Designing a minibinder against a HigB family toxin

The surface this binder covers is a set of strands bearing hydrophobic and aromatic side chains, bordered by a helix with charged residues and by several loops. It belongs to a HigB family toxin from a type II toxin-antitoxin system of a Parachlamydiaceae bacterium.

Target sequence: MRIITKRSITECWNRYPDSKPSLAIWEERMYMADCRNHEELKKIFSTADYIPNPYFKHLTLFNIKGNDYRLGVDIFFNTGHIFLKWFGKHSEYDNINFTKLSNEGFRLC

Starting binder, 66 residues: SLEKKFEAVMEFIKDSEEDREIYELFKENFPKFLKGDEEGKDINIHAMEVLKDEYGDKVEELIKQA

Modelled complex:
Amino acid sequence: MRIITKRSITECWNRYPDSKPSLAIWEERMYMADCRNHEELKKIFSTADYIPNPYFKHLTLFNIKGNDYRLGVDIFFNTGHIFLKWFGKHSEYDNINFTKLSNEGFRLC
Amino acid sequence: SLEKKFEAVMEFIKDSEEDREIYELFKENFPKFLKGDEEGKDINIHAMEVLKDEYGDKVEELIKQA
């Protein structure tokens, strides 16, 4: 599946340098993945957490570097595209209601 | 108009090697968006948000002026 874009990922690990090895592994695994739905995704990423959201049809959260970071993406299974929507520390994650996350009023990283 | 806003952004990135992937997404999905395809619309909006994150005020000004 294709992650849109590499620059988005590099900006995330530039903000949090210790996340880089784990993000790079996540990127490689997603690139090699060929998933048609969330159930197939969980076979590759068992801790992937699907979040119902009115704006993002397949909003999914991943753990990065154990429990240190959360990565939120929107997934287009039909076309094989993944867009990064949020990346941050676990403590920052606790302050966000991902069921209401939208493009308004936030920035990736 | 929305068409002019997308066209201005596509022109801005058309020769950027770094943004080639976003350019191809617009090229493929913008015609679908114009025909009312919901997935094509969502992909184009996501691609636009990526550029807003990367270029900030520059992209926002292009959109405003178009």

Every structure and every effect on binding here comes from computational prediction, and none is measured.

At the start, the binder's helix 2 rests against target Ile4, Thr5, His81 and Phe83, while its helix 3 runs from target Phe76 toward Arg7. Binder Glu18, Asp19 and Glu54 form salt bridges with that arginine. Mutations are always in the binder, and each variant is compared with its parent, the best design so far.

Should we expect E39N to leave binding intact or change it? It changes predicted binding, much for the worse. Binder Glu39 lies against target Phe76 and hydrogen-bonds to Asn78. With the shorter, uncharged asparagine, the binder has no reliable placement, which suggests that reach or charge matters here.

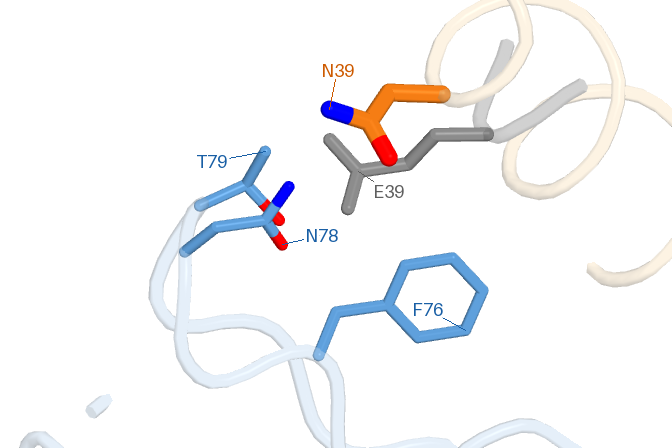
E39N beside target Phe76, Asn78 and Thr79, with the old side chain gray, the new one orange and target residues blue. Only one of the repeated predictions is pictured each time, with dashes for its possible hydrogen bonds; a bond that most other predictions lack is treated as absent in the text.

Would E39K be preferred over the parent for engaging the target? No, the parent is predicted to bind far better. Lysine is long enough, but it reverses the charge and cannot accept a hydrogen bond. No convincing complex forms, so length alone seems insufficient to replace glutamate.

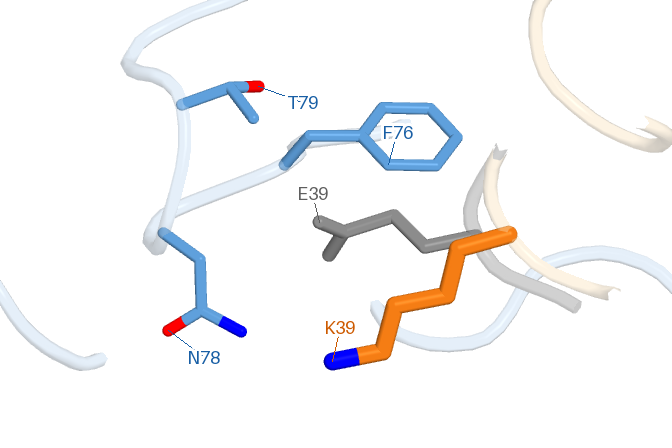
E39K laid onto the parent's pose, near target Phe76, Asn78 and Thr79.

Does the binder bind better with E39R/H46F? No, it is predicted to bind far worse, and its position becomes uncertain. In the parent, binder His46 sits among target Phe56, Phe76 and Phe83 and hydrogen-bonds to Asp74 and Lys85. Phenylalanine keeps a ring but cannot make those bonds. Since Glu39 is also replaced, either mutation could be responsible.

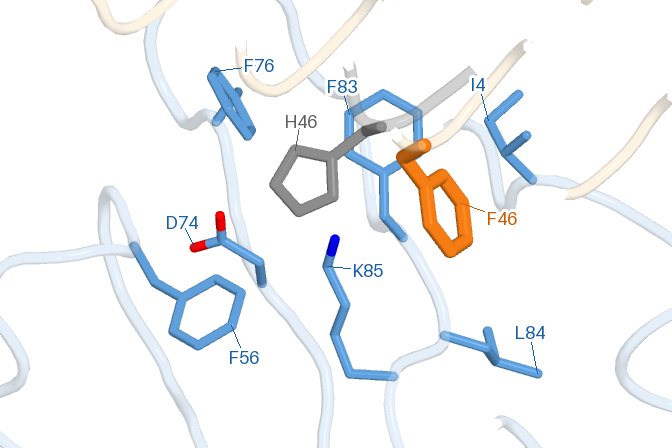
H46F among target Phe56, Asp74, Phe76, Phe83 and Lys85.

Is E49F affinity-enhancing, affinity-reducing or affinity-neutral? It is predicted to be strongly enhancing. Binder Glu49, on helix 3, touches target Asn103. Phenylalanine keeps that contact and adds target Phe106, and pairing these nonpolar rings plausibly explains the gain. Binder Asp53 also comes against Phe106, though it now sits near the like charge of target Glu11. This variant becomes the parent.

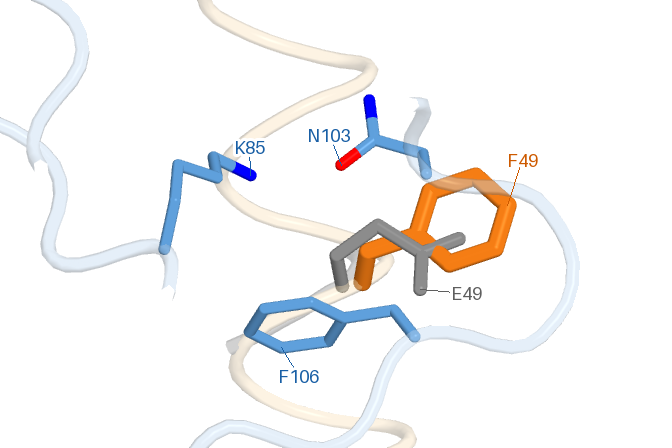
E49F with target Lys85, Asn103 and Phe106.

How does E28V compare with the parent? It probably matches it in predicted binding. Binder Glu28, on helix 2, only grazes target His81, and valine makes no lasting contact, as suits a peripheral position. The contact between binder Phe49 and target Phe106 also drops away, with no evident cost, which tempers the previous explanation. The mutation is not kept.

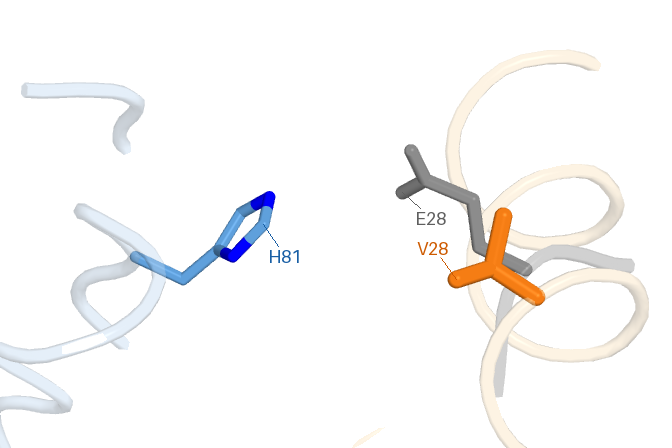
E28V near target His81.

Should we expect I45L/A47N to preserve binding or alter it? It alters predicted binding for the better. Both sites lie on helix 3. Leu45 just brushes target Asn103, as isoleucine does, while Asn47 keeps alanine's faint contact with target Phe83 and adds one with Ile4. Elsewhere, binder Ile22 meets target Ile4 and binder Glu39 gains a salt bridge to target Lys57, while binder Ile43 leaves target Thr79. A small resettling may explain the gain, but neither mutation can be credited alone. Both are carried forward.

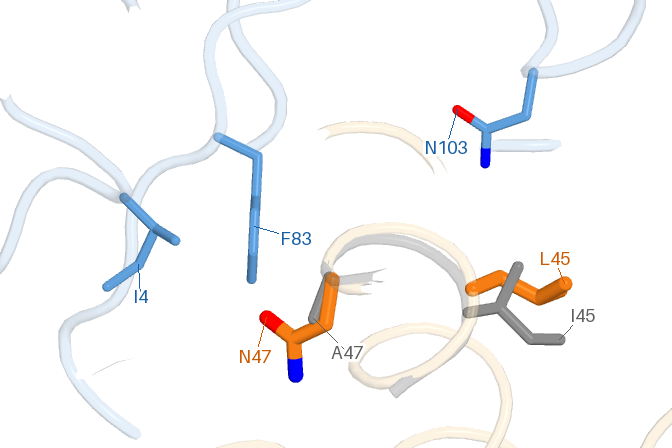
I45L/A47N with target Ile4, Phe83 and Asn103.

Would N47F be preferred over the parent? No, the parent's modelled binding is far better. Phenylalanine turns the light touches on target Ile4 and Phe83 into close packing, but binder Glu21, Ile22 and Leu25 all lose hold of Ile4. The bulky ring appears to crowd helix 2 off that residue, gaining local contact at its neighbours' expense.

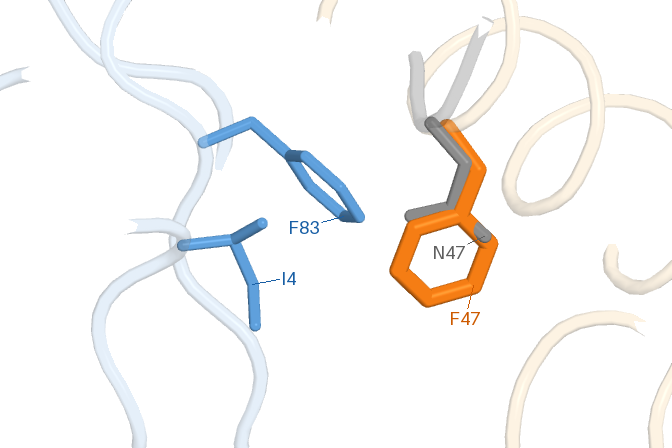
N47F with target Ile4 and Phe83.

Does the binder hold the target better with D53R? No, far worse in the prediction. Binder Asp53, on helix 3, lies against target Phe106 and close to Glu11, so a positive charge might seem helpful. Arginine instead hydrogen-bonds to target Ser8 and leans on Leu108, with no salt bridge to Glu11. Giving up the Phe106 contact may contribute, though the contacts do not fully explain so large a loss.

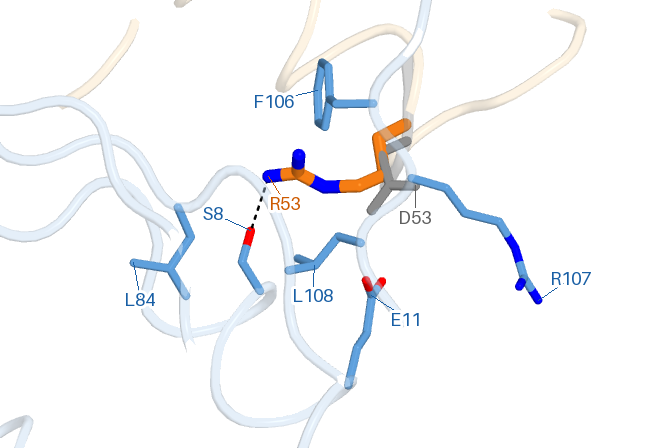
D53R with target Ser8, Glu11, Phe106 and Leu108.

Does N47Q/F49L enhance affinity, reduce it or leave it alone? It sharply reduces expected affinity, leaving no dependable bound arrangement. Glutamine lengthens the side chain facing target Ile4 and Phe83, and leucine removes the ring facing Asn103 and Phe106. Crowding and lost aromatic packing are both plausible, but cannot be separated here.

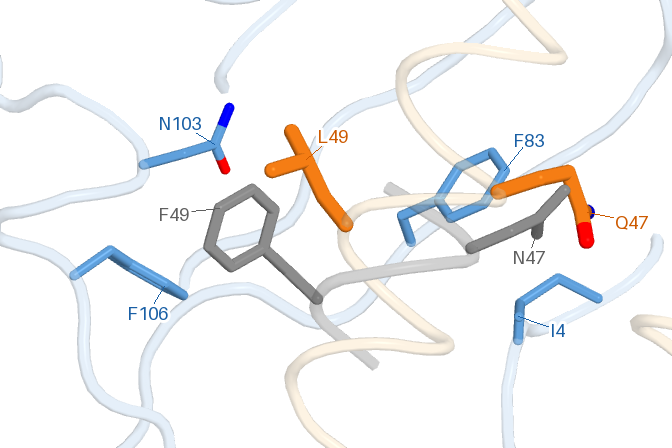
N47Q/F49L with target Ile4, Phe83, Asn103 and Phe106.

How does E18Q/E21V fare against the parent? It probably binds far worse, as the prediction finds no settled complex. In the parent, binder Glu18, in a loop, forms a salt bridge with target Arg7, while Glu21 on helix 2 pairs with target Arg2 and touches Ile4. Both replacements are neutral, so lost charge pairing at either site is a likely cause.

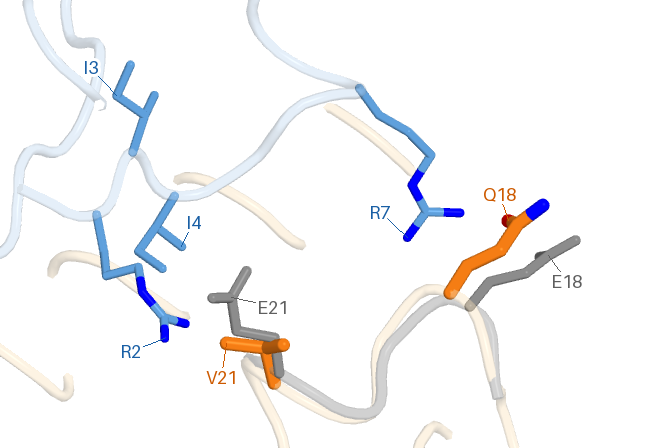
E18Q/E21V laid onto the parent's pose, with target Arg2, Ile4 and Arg7.

Should we expect binding to stay the same with E18Q/F49L, or to change? Predicted binding changes greatly for the worse, and the binder cannot be placed with confidence. Glu21 is retained this time, but the charge facing target Arg7 and the ring facing target Phe106 are removed. Each mutation has appeared only in pairs, so its own share is unknown.

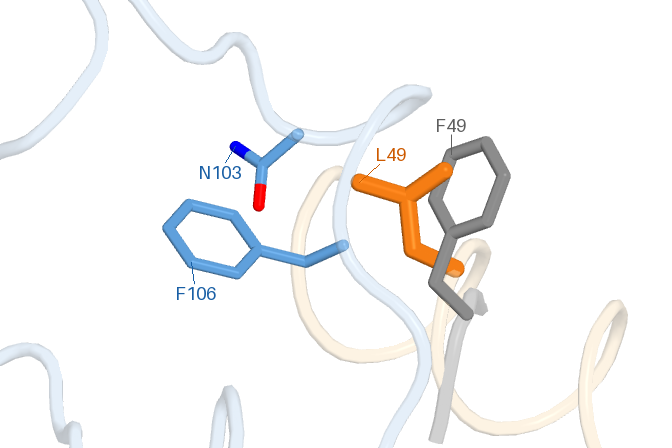
F49L with target Asn103 and Phe106.

Would E39N/H46M be a better choice than the parent? No, the parent is expected to bind far better, and the variant has no clear docking position. Asparagine removes the charge that pairs with target Lys57, and methionine lacks the ring nitrogens that bond to target Asp74 and Lys85. E39N alone is damaging in the starting design, so this says little about methionine itself.

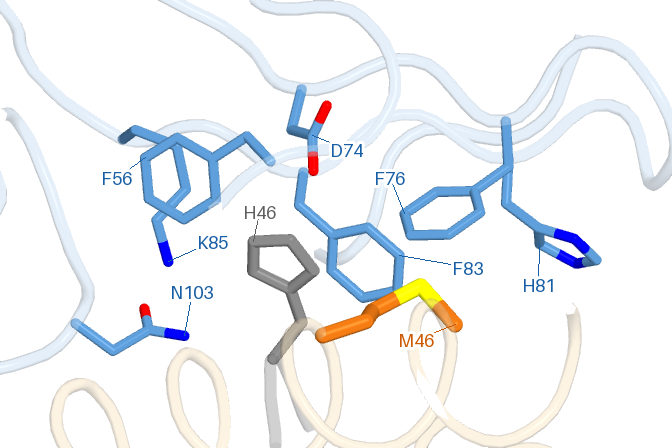
H46M laid onto the parent's pose, among target Phe56, Asp74, Phe76, Phe83 and Lys85.

Is binding better with H46I/F49Y? No, computed binding is far worse, with no trustworthy pose. Branched isoleucine offers neither the flat ring nor the hydrogen bonds of binder His46, and tyrosine adds a hydroxyl to the ring facing target Asn103 and Phe106. The well-connected histidine seems the likelier loss, but the pair does not establish that.

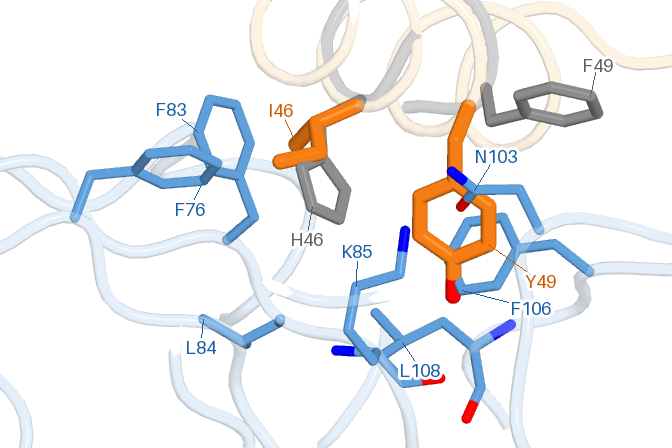
H46I/F49Y laid onto the parent's pose, with target Phe76, Phe83, Lys85, Asn103 and Phe106.

Is G40A/E54Q enhancing, reducing or neutral for affinity? It is predicted to be enhancing. On helix 3, binder Gln54 gives up glutamate's salt bridge to target Arg7 but still lies against it, gains a backbone hydrogen bond with it, and keeps the bonds to target Thr5 and Ser8. Position 40 has no persistent target contact before or after, though alanine may steady the helix. Binder Asn47 settles against target Phe83, and the bridge from binder Glu39 to target Lys57 disappears. The credit cannot be divided, and both mutations enter the parent.

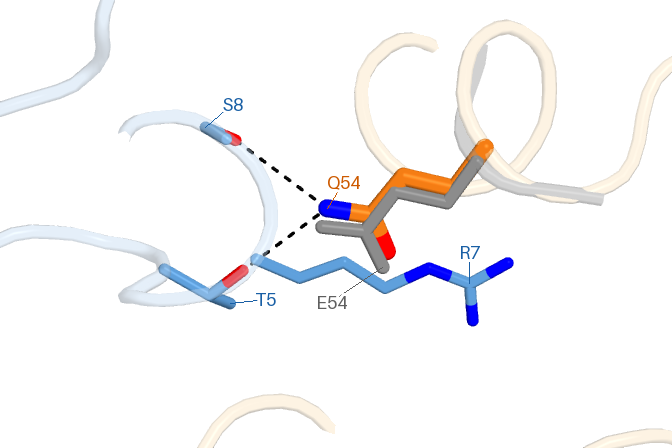
E54Q with target Thr5, Arg7 and Ser8.

How does F49E measure up to the parent? It probably falls far short in predicted binding. The restored glutamate only skims target Glu104 and Gly105, in place of packing against Asn103 and Phe106. Binder Asp53 loses target Phe106 and binder Gln54 loses its bond to target Ser8, and a new contact between binder Val50 and target Phe83 does not compensate. This reversal supports the value of Phe49 in a second background.

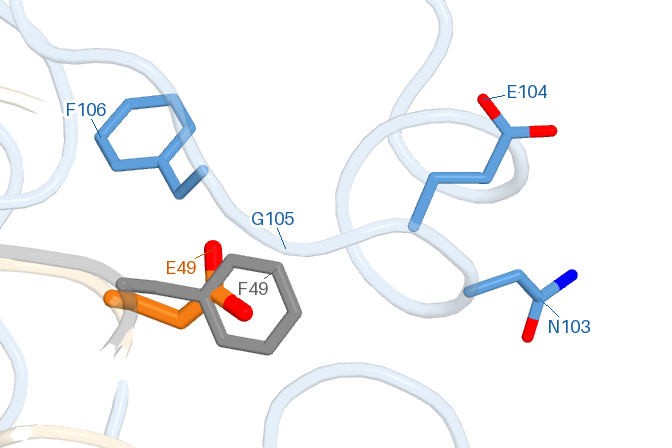
F49E with target Asn103, Glu104, Gly105 and Phe106.

Should we expect D42W to leave binding as it is, or shift it? It shifts modelled binding, much for the worse. Binder Asp42, on helix 3, rests against target Phe76, but with tryptophan no reliable complex emerges. The large ring may not fit, or the lost charge may matter. An aromatic neighbour on the target does not guarantee that a ring is welcome.

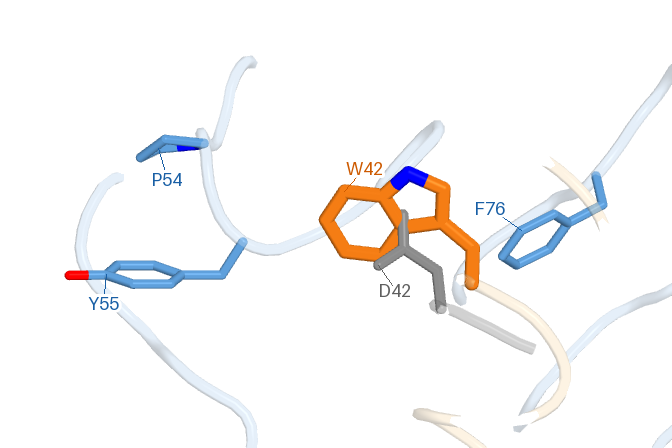
D42W with target Pro54, Tyr55 and Phe76.

Would E39P/L45Y be favored over the parent? No, the parent is predicted to bind far better, and the variant's placement is unresolved. Proline cannot reproduce the hydrogen bond from binder Glu39 to target Asn78 and may disturb helix 3, while tyrosine adds bulk near target Asn103. The result fits the other losses at position 39, although tyrosine may contribute.

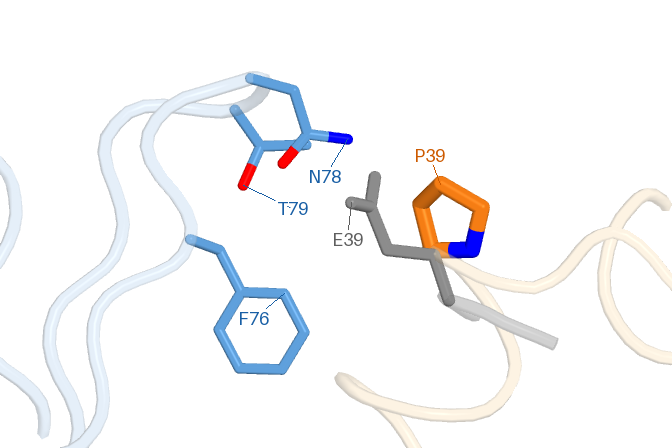
E39P with target Phe76, Asn78 and Thr79.

Does E18F make the binder bind better? No, predicted binding is far worse. The salt bridge from binder Glu18 to target Arg7 gives way to a glancing contact, and binder Gln54 loses its hydrogen bond to target Ser8. This single mutation suggests that the acid helps secure the binder against the target's helix, consistent with the variants containing E18Q.

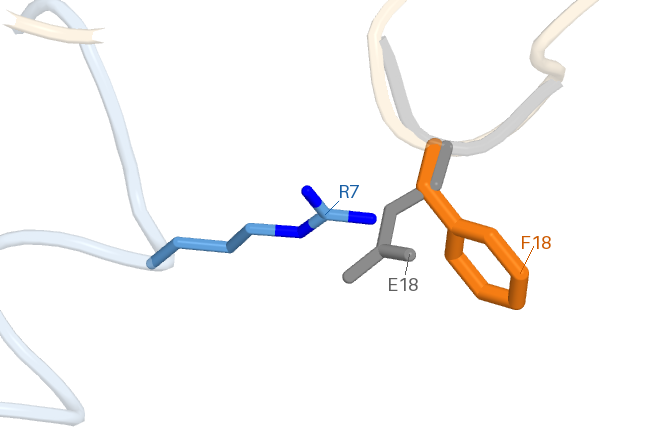
E18F with target Arg7.

The best design overall is G40A/I45L/A47N/E49F/E54Q. It is predicted to bind far better than the starting binder, and its interface is modelled with confidence.

Final sequence: SLEKKFEAVMEFIKDSEEDREIYELFKENFPKFLKGDEEAKDINLHNMFVLKDQYGDKVEELIKQA

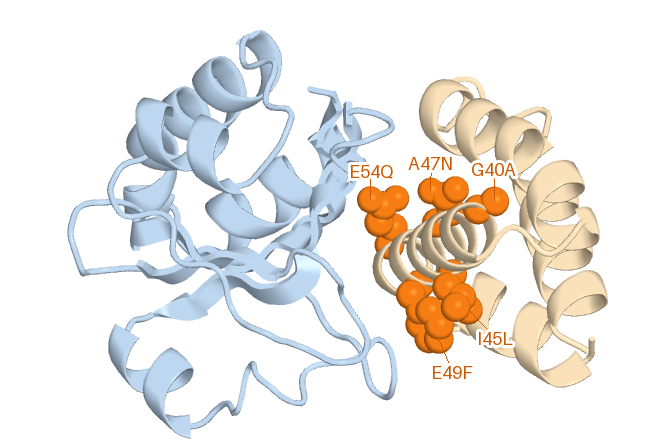
The whole final complex, with the target pale blue, the binder pale orange and side chains that differ from the start as orange spheres.

The predictions favor a binder whose helix 3 carries most of the interface. His46 sits at its centre, offering a ring to target Phe56, Phe76 and Phe83 and hydrogen bonds to Asp74 and Lys85, although it is never mutated alone. Phenylalanine at binder position 49, facing target Asn103 and Phe106, is the best-supported gain. Binder Glu39, Asp42 and Ile43 gather around target Phe76, with Glu39 also bonding to target Asn78. On helix 2, nonpolar Ile22 and Leu25 cover target Ile4.

Around this core, the predictions favor acids at binder positions 18 and 21, facing target Arg7 and Arg2, with firmer evidence for 18. They also favor a modest side chain such as asparagine at 47 together with Leu45, and a hydrogen-bonding glutamine at 54 together with Ala40. Position 28 tolerates valine without benefit. The changes to avoid are replacing Glu18 or Glu39, removing the polar ring at 46 or the phenyl ring at 49, placing large aromatics at 42 or 47, and putting arginine at 53.